Shaping a minibinder against a bacterial PF14277 domain protein

How can a small helical protein cover exposed aromatic rings while satisfying the polar and charged groups around them? That was the problem posed by this site on a bacterial PF14277 domain protein, since any polar group taken out of water needs a new partner.

The target sequence was: MTSESLKLYKLIILYFLSKTNQDITNAILSDFILEHGYTDYFSIQETLVALTEDNMIKAHQTHTTSYYTITDKGHETLNYFVSQLPSDTIQEIEAYLAKNRIQIVDDTSIRSDYTKISSTEYLARCTVVERGSTIVEVAINVPSEEDAIDACKRFKEKSEEIYSFLFRTMATD

The starting binder, 83 residues long, was: RRYEELARSVIDLILRRNREGFLRHLRSYVRNHGSEEIRRAAAAVEADFSRASLERIFEALYRKFGDPEAFFVNMYRAFARRR

The structures and all effects on binding were a prediction model's estimates, presumably sensible but never measured.

At the outset, binder helices 2, 4 and 5 gathered around target F42, and helix 5 also lay against target Y41. Each mutant was made from, and compared with, the best design so far, the parent sequence. Replacements were always in the binder.

The first mutant combined Y to N at position 29, E to D at 69 and R to K at 77. The tyrosine had touched target D40, F42, S43 and E46, the glutamate H63, and the arginine T64 and E130. The calculation strongly disfavored it. No reliable placement emerged. Losing the ring beside target F42 may have hurt, but the three effects could not be separated.

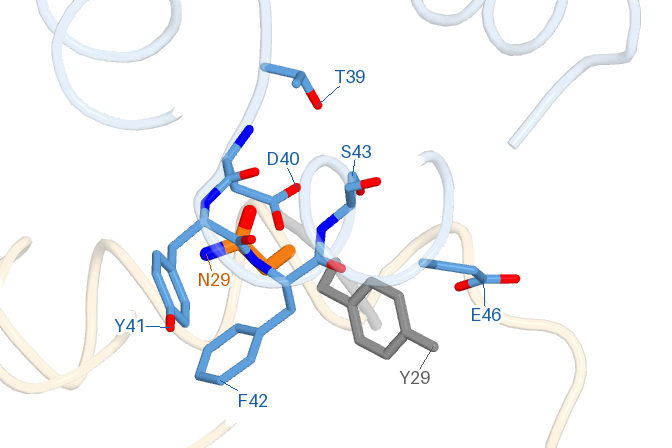
Y to N at binder position 29, overlaid on the parent's pose near target D40, F42 and E46, with the old side chain gray, the new orange and the target blue. These views use one predicted model apiece and draw its polar contacts as dashes; a bond that most other predictions lack is treated as absent in the text.

Next came S to R at position 28 and L to W at 61. The serine had hydrogen-bonded to target D40, and the leucine had rested on target F42. This pair was also heavily disfavored. The model could not settle the complex, perhaps because the larger side chains lacked room.

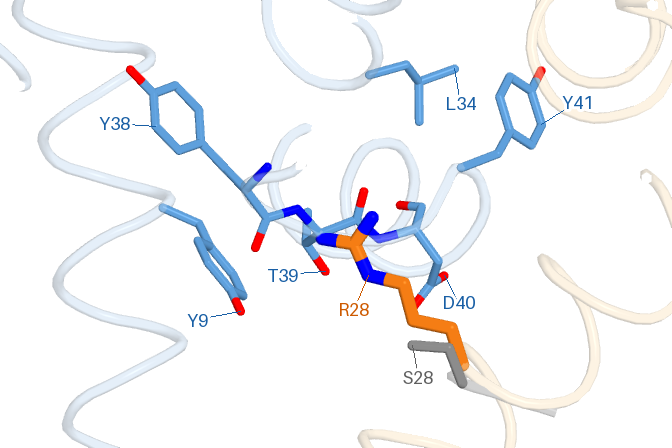
S to R at position 28, overlaid on the parent's pose near target D40 and Y41.

R to E at position 77 reversed the charge of a residue that had bonded to the target's T64 backbone and paired with its E130. The calculation favored this mutant, which became the parent sequence. The glutamate lay against target A27 and hydrogen-bonded to T65, while binder R81 gained a salt bridge to target D107. These gains apparently outweighed salt bridges lost here and elsewhere.

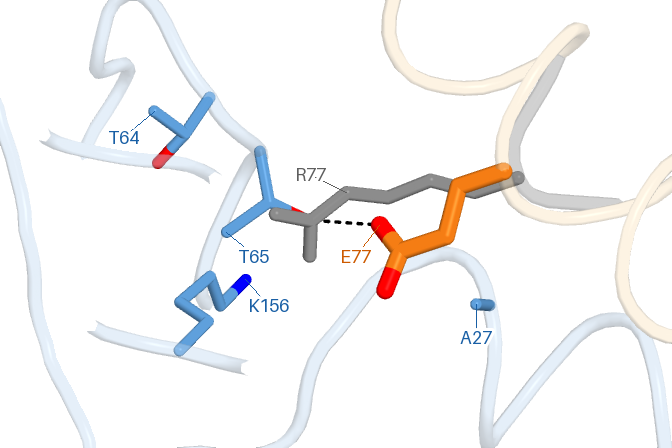
R to E at position 77, with the old binder overlaid on the new pose near target A27, T65 and K156.

N to D at position 74 altered a residue that had touched target N26 and hydrogen-bonded to both backbone and side chain of target S66. It was sharply disfavored, with no trustworthy pose. Aspartate has nearly asparagine's shape, so its charge, or its side chain's inability to donate a hydrogen bond, was probably responsible.

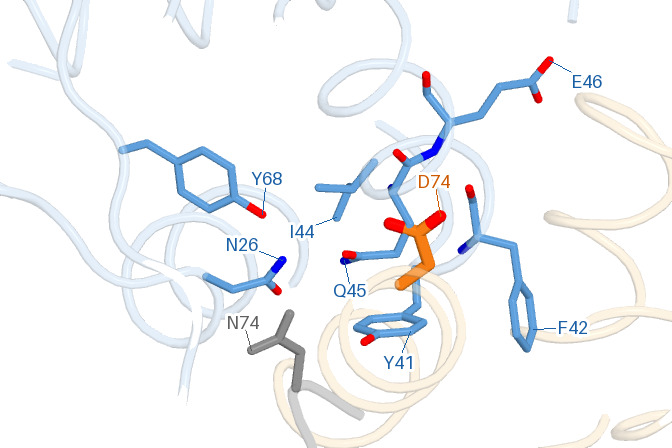
N to D at position 74, overlaid on the parent's pose near target N26, Y41 and Q45.

Another mutant carried F to L at positions 58 and 65, and V to A at 73. Position 58 had no stable target contact, 65 had touched target Q45 and E46, and 73 target T64. The set was favored and carried forward. Binder L65 kept both neighbors and added target F42, while the other two positions' contacts were unchanged. Leucine may have fitted better beside that ring, though no replacement was tested alone.

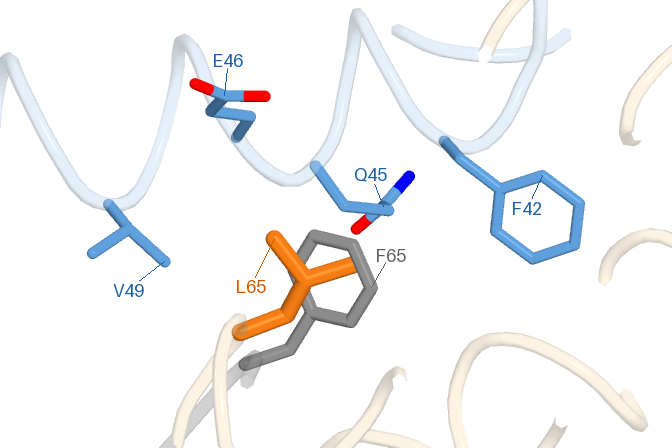
F to L at position 65, beside target F42, Q45 and E46.

Then L to Y at position 65 changed that leucine, alongside E to K at 69, where glutamate had hydrogen-bonded to target H63. The calculation disfavored the pair. The tyrosine retained only target Q45, and the lysine touched H63 without the bond. Either loss could have mattered.

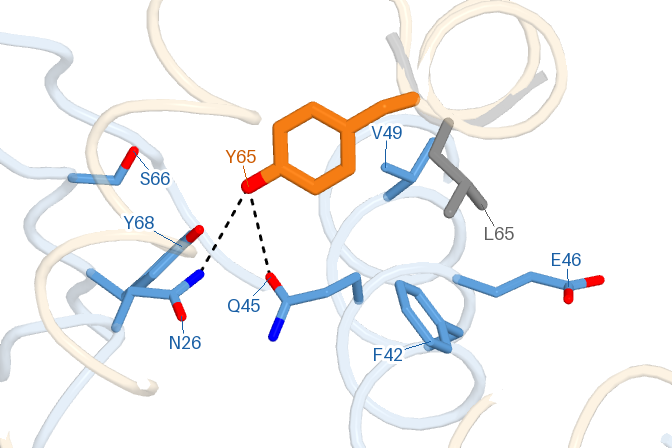
L to Y at position 65, near target F42, Q45 and E46.

Y to L at position 29 came with A to Q at 70. The tyrosine had lain against target F42 and S43 and bonded to E46, whereas the alanine had grazed target Q61 and S66. This mutant was disfavored by a wide margin. The glutamine made hydrogen bonds to target T62, T65 and S66, but the leucine touched only target D40, and binder F22 and H25 lost target F42. The new bonds seemingly could not repay the disturbed aromatic packing.

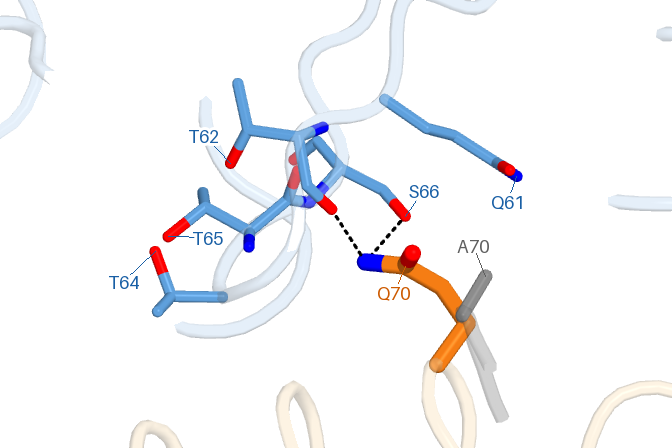
A to Q at position 70, near target Q61, T62, T65 and S66.

A to N at position 78 enlarged a residue that had rested on target Y41. Favored by the calculation, it entered the parent sequence. The asparagine kept that contact, reached target A27 and hydrogen-bonded to target N26. A small amide plausibly suited the polar border of the ring.

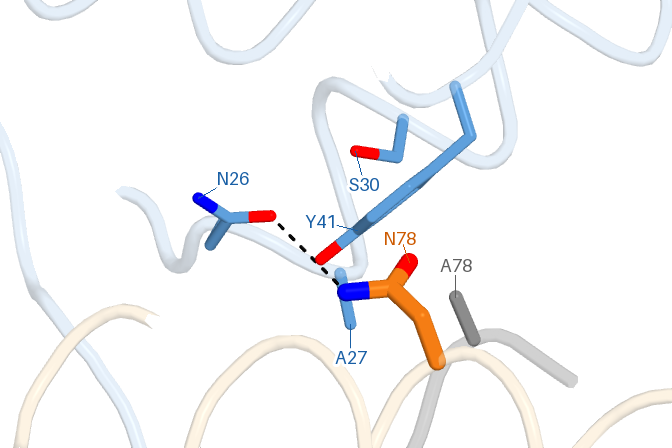
A to N at position 78, beside target N26, A27 and Y41.

N to T at position 74 replaced the amide that had touched target N26 and T65 and bonded to S66. The calculation strongly disfavored it. Threonine kept only target N26, and neighboring binder E77 and N78 lost hydrogen bonds. As with aspartate, the result suggested a need for asparagine's particular reach and bonding pattern.

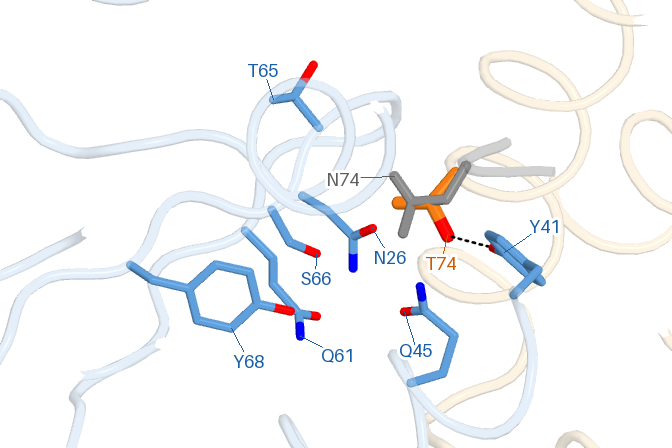
N to T at position 74, near target N26, T65 and S66.

The following mutant joined R to P at position 19, N to E at 74 and N to D at 78. The arginine had no lasting target contact, while the asparagines had bonded to target S66 and N26, respectively. It was heavily disfavored. The binder shifted, none of the new residues held a steady contact, and binder M75 lost its backbone bond to target Y41. The acids probably substituted poorly for amides, although proline could also have strained helix 2.

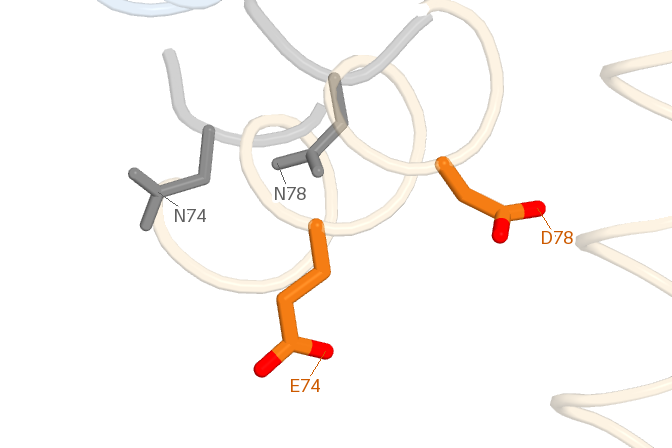
N to E at position 74 and N to D at 78, with the old binder overlaid on the new pose.

R to K at position 81 exchanged a residue that had touched target A27 and formed a salt bridge with target D31. The calculation was essentially indifferent, and the parent sequence stayed. Lysine only brushed those partners, suggesting that this bridge contributed little.

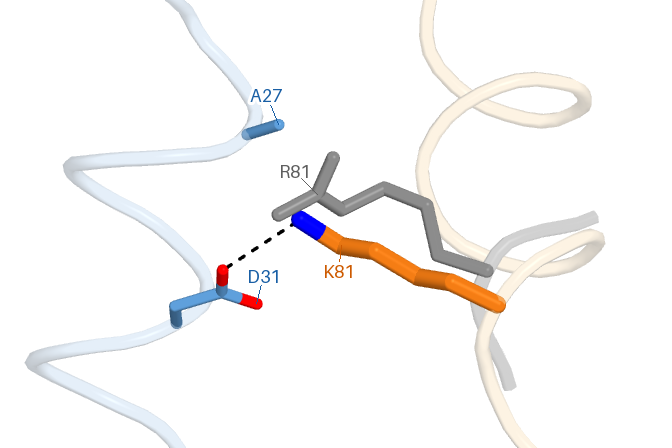
R to K at position 81, beside target A27 and D31.

R to H at position 2 accompanied M to V at 75. The arginine had skimmed target H63, Y114 and E145, and the methionine had covered target Y41 and F42. This combination was disfavored. Histidine grazed only target E145. Valine kept the packing and backbone bond with target Y41 but lost F42, so its shorter reach was a plausible cause.

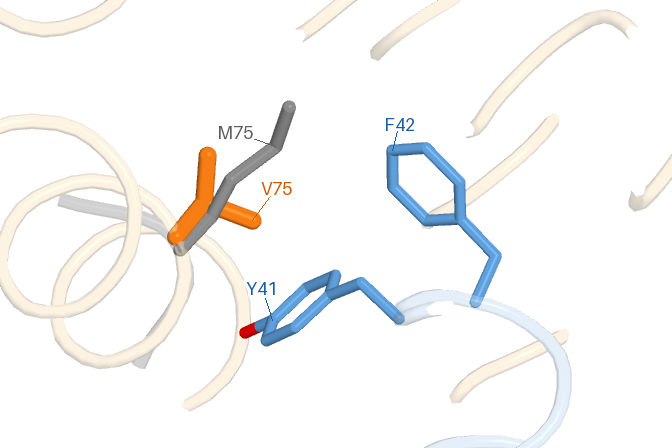
M to V at position 75, beside target Y41 and F42.

E to Q at position 5, which had lacked a stable contact, was paired with F to V at 71, which had touched target F42. The calculation disfavored the mutant. Glutamine scarcely reached target E145, and valine had no persistent contact, again pointing toward thinner packing around target F42.

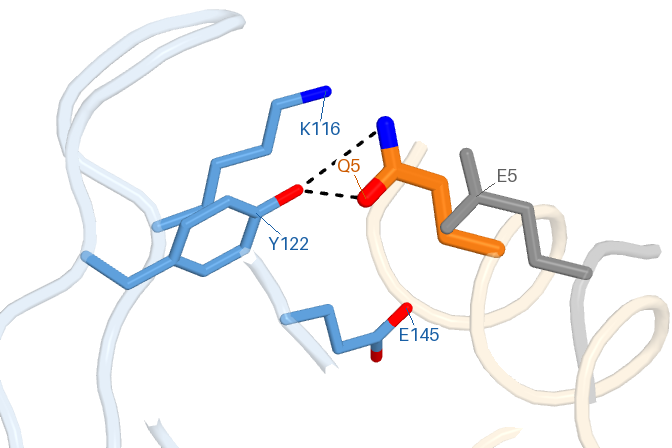
E to Q at position 5, near target K116, Y122 and E145.

H to T at position 33 changed a loop residue that had touched target M1 and bonded to target E46. Neither favored nor disfavored to any clear degree, it was not kept. Threonine made only glancing contact with target M1, so the histidine's interactions appeared dispensable.

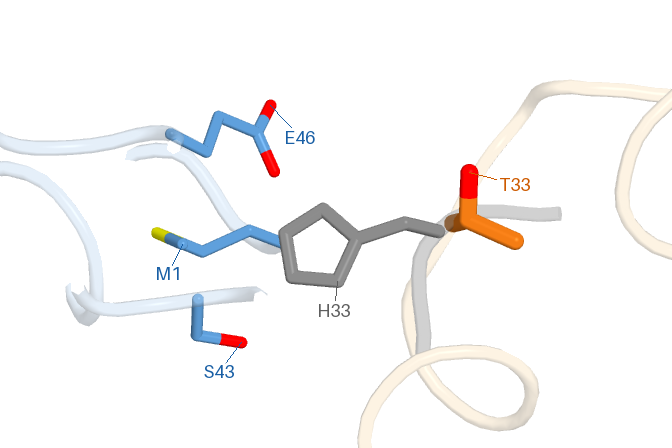
H to T at position 33, near target M1, S43 and E46.

R to K at position 2 came with S to R at 9. The arginine had grazed target H63, Y114 and E145, and the serine had no steady partner. The calculation favored the pair, and both were kept. Lysine merely brushed target E145, but binder R9 lay against target I149, bonded to the E146 backbone and formed a salt bridge with D150. Its fit to this acidic helix was the likelier explanation, though it was not tested alone.

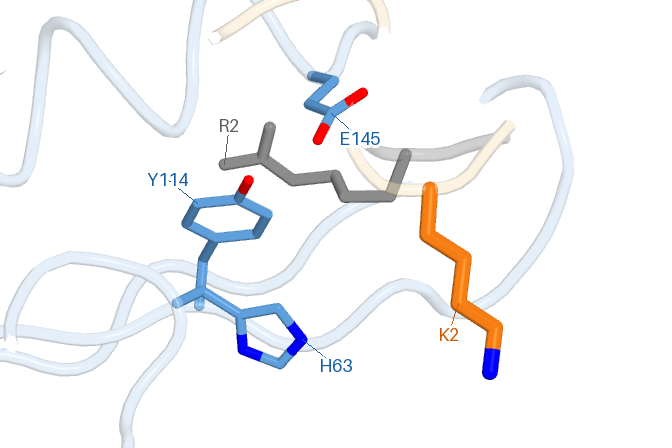
R to K at position 2, near target H63, Y114 and E145.

That mutant was the best design overall, strongly favored over the start and with a confidently predicted interface. It carried the new binder residues K2, R9, L58, L65, A73, E77 and N78.

Its sequence was: RKYEELARRVIDLILRRNREGFLRHLRSYVRNHGSEEIRRAAAAVEADFSRASLERILEALYRKLGDPEAFFANMYENFARRR

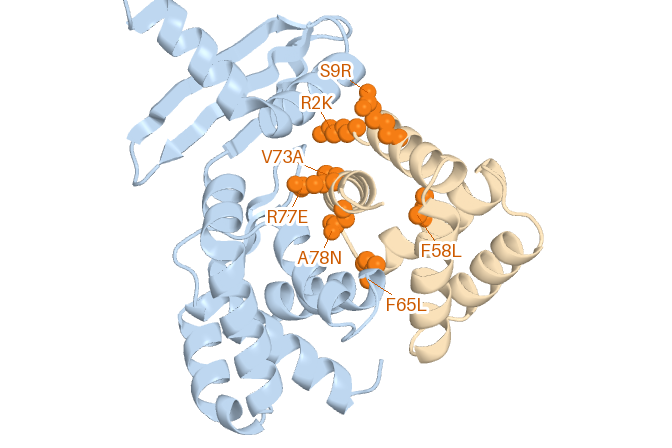
The final complex, with the target pale blue, the binder pale orange and side chains differing from the start as orange spheres.

What, then, did this target want? The predictions favored an aromatic and hydrophobic enclosure for target F42, supplied by binder F22, H25, Y29, L61, L65, F71 and M75. Beside it they favored small neutral amides, binder N74 for target S66 and binder N78 for target N26. Charge was best matched locally, with binder E77 near target T65 and K156, and probably binder R9 against target D150.

Positions 33 and 81 tolerated the replacements tried. The predictions argued against an acid or threonine at position 74 and, on the less certain evidence of combined replacements, against shrinking positions 29, 71 and 75 or placing bulky rings at 61 and 65.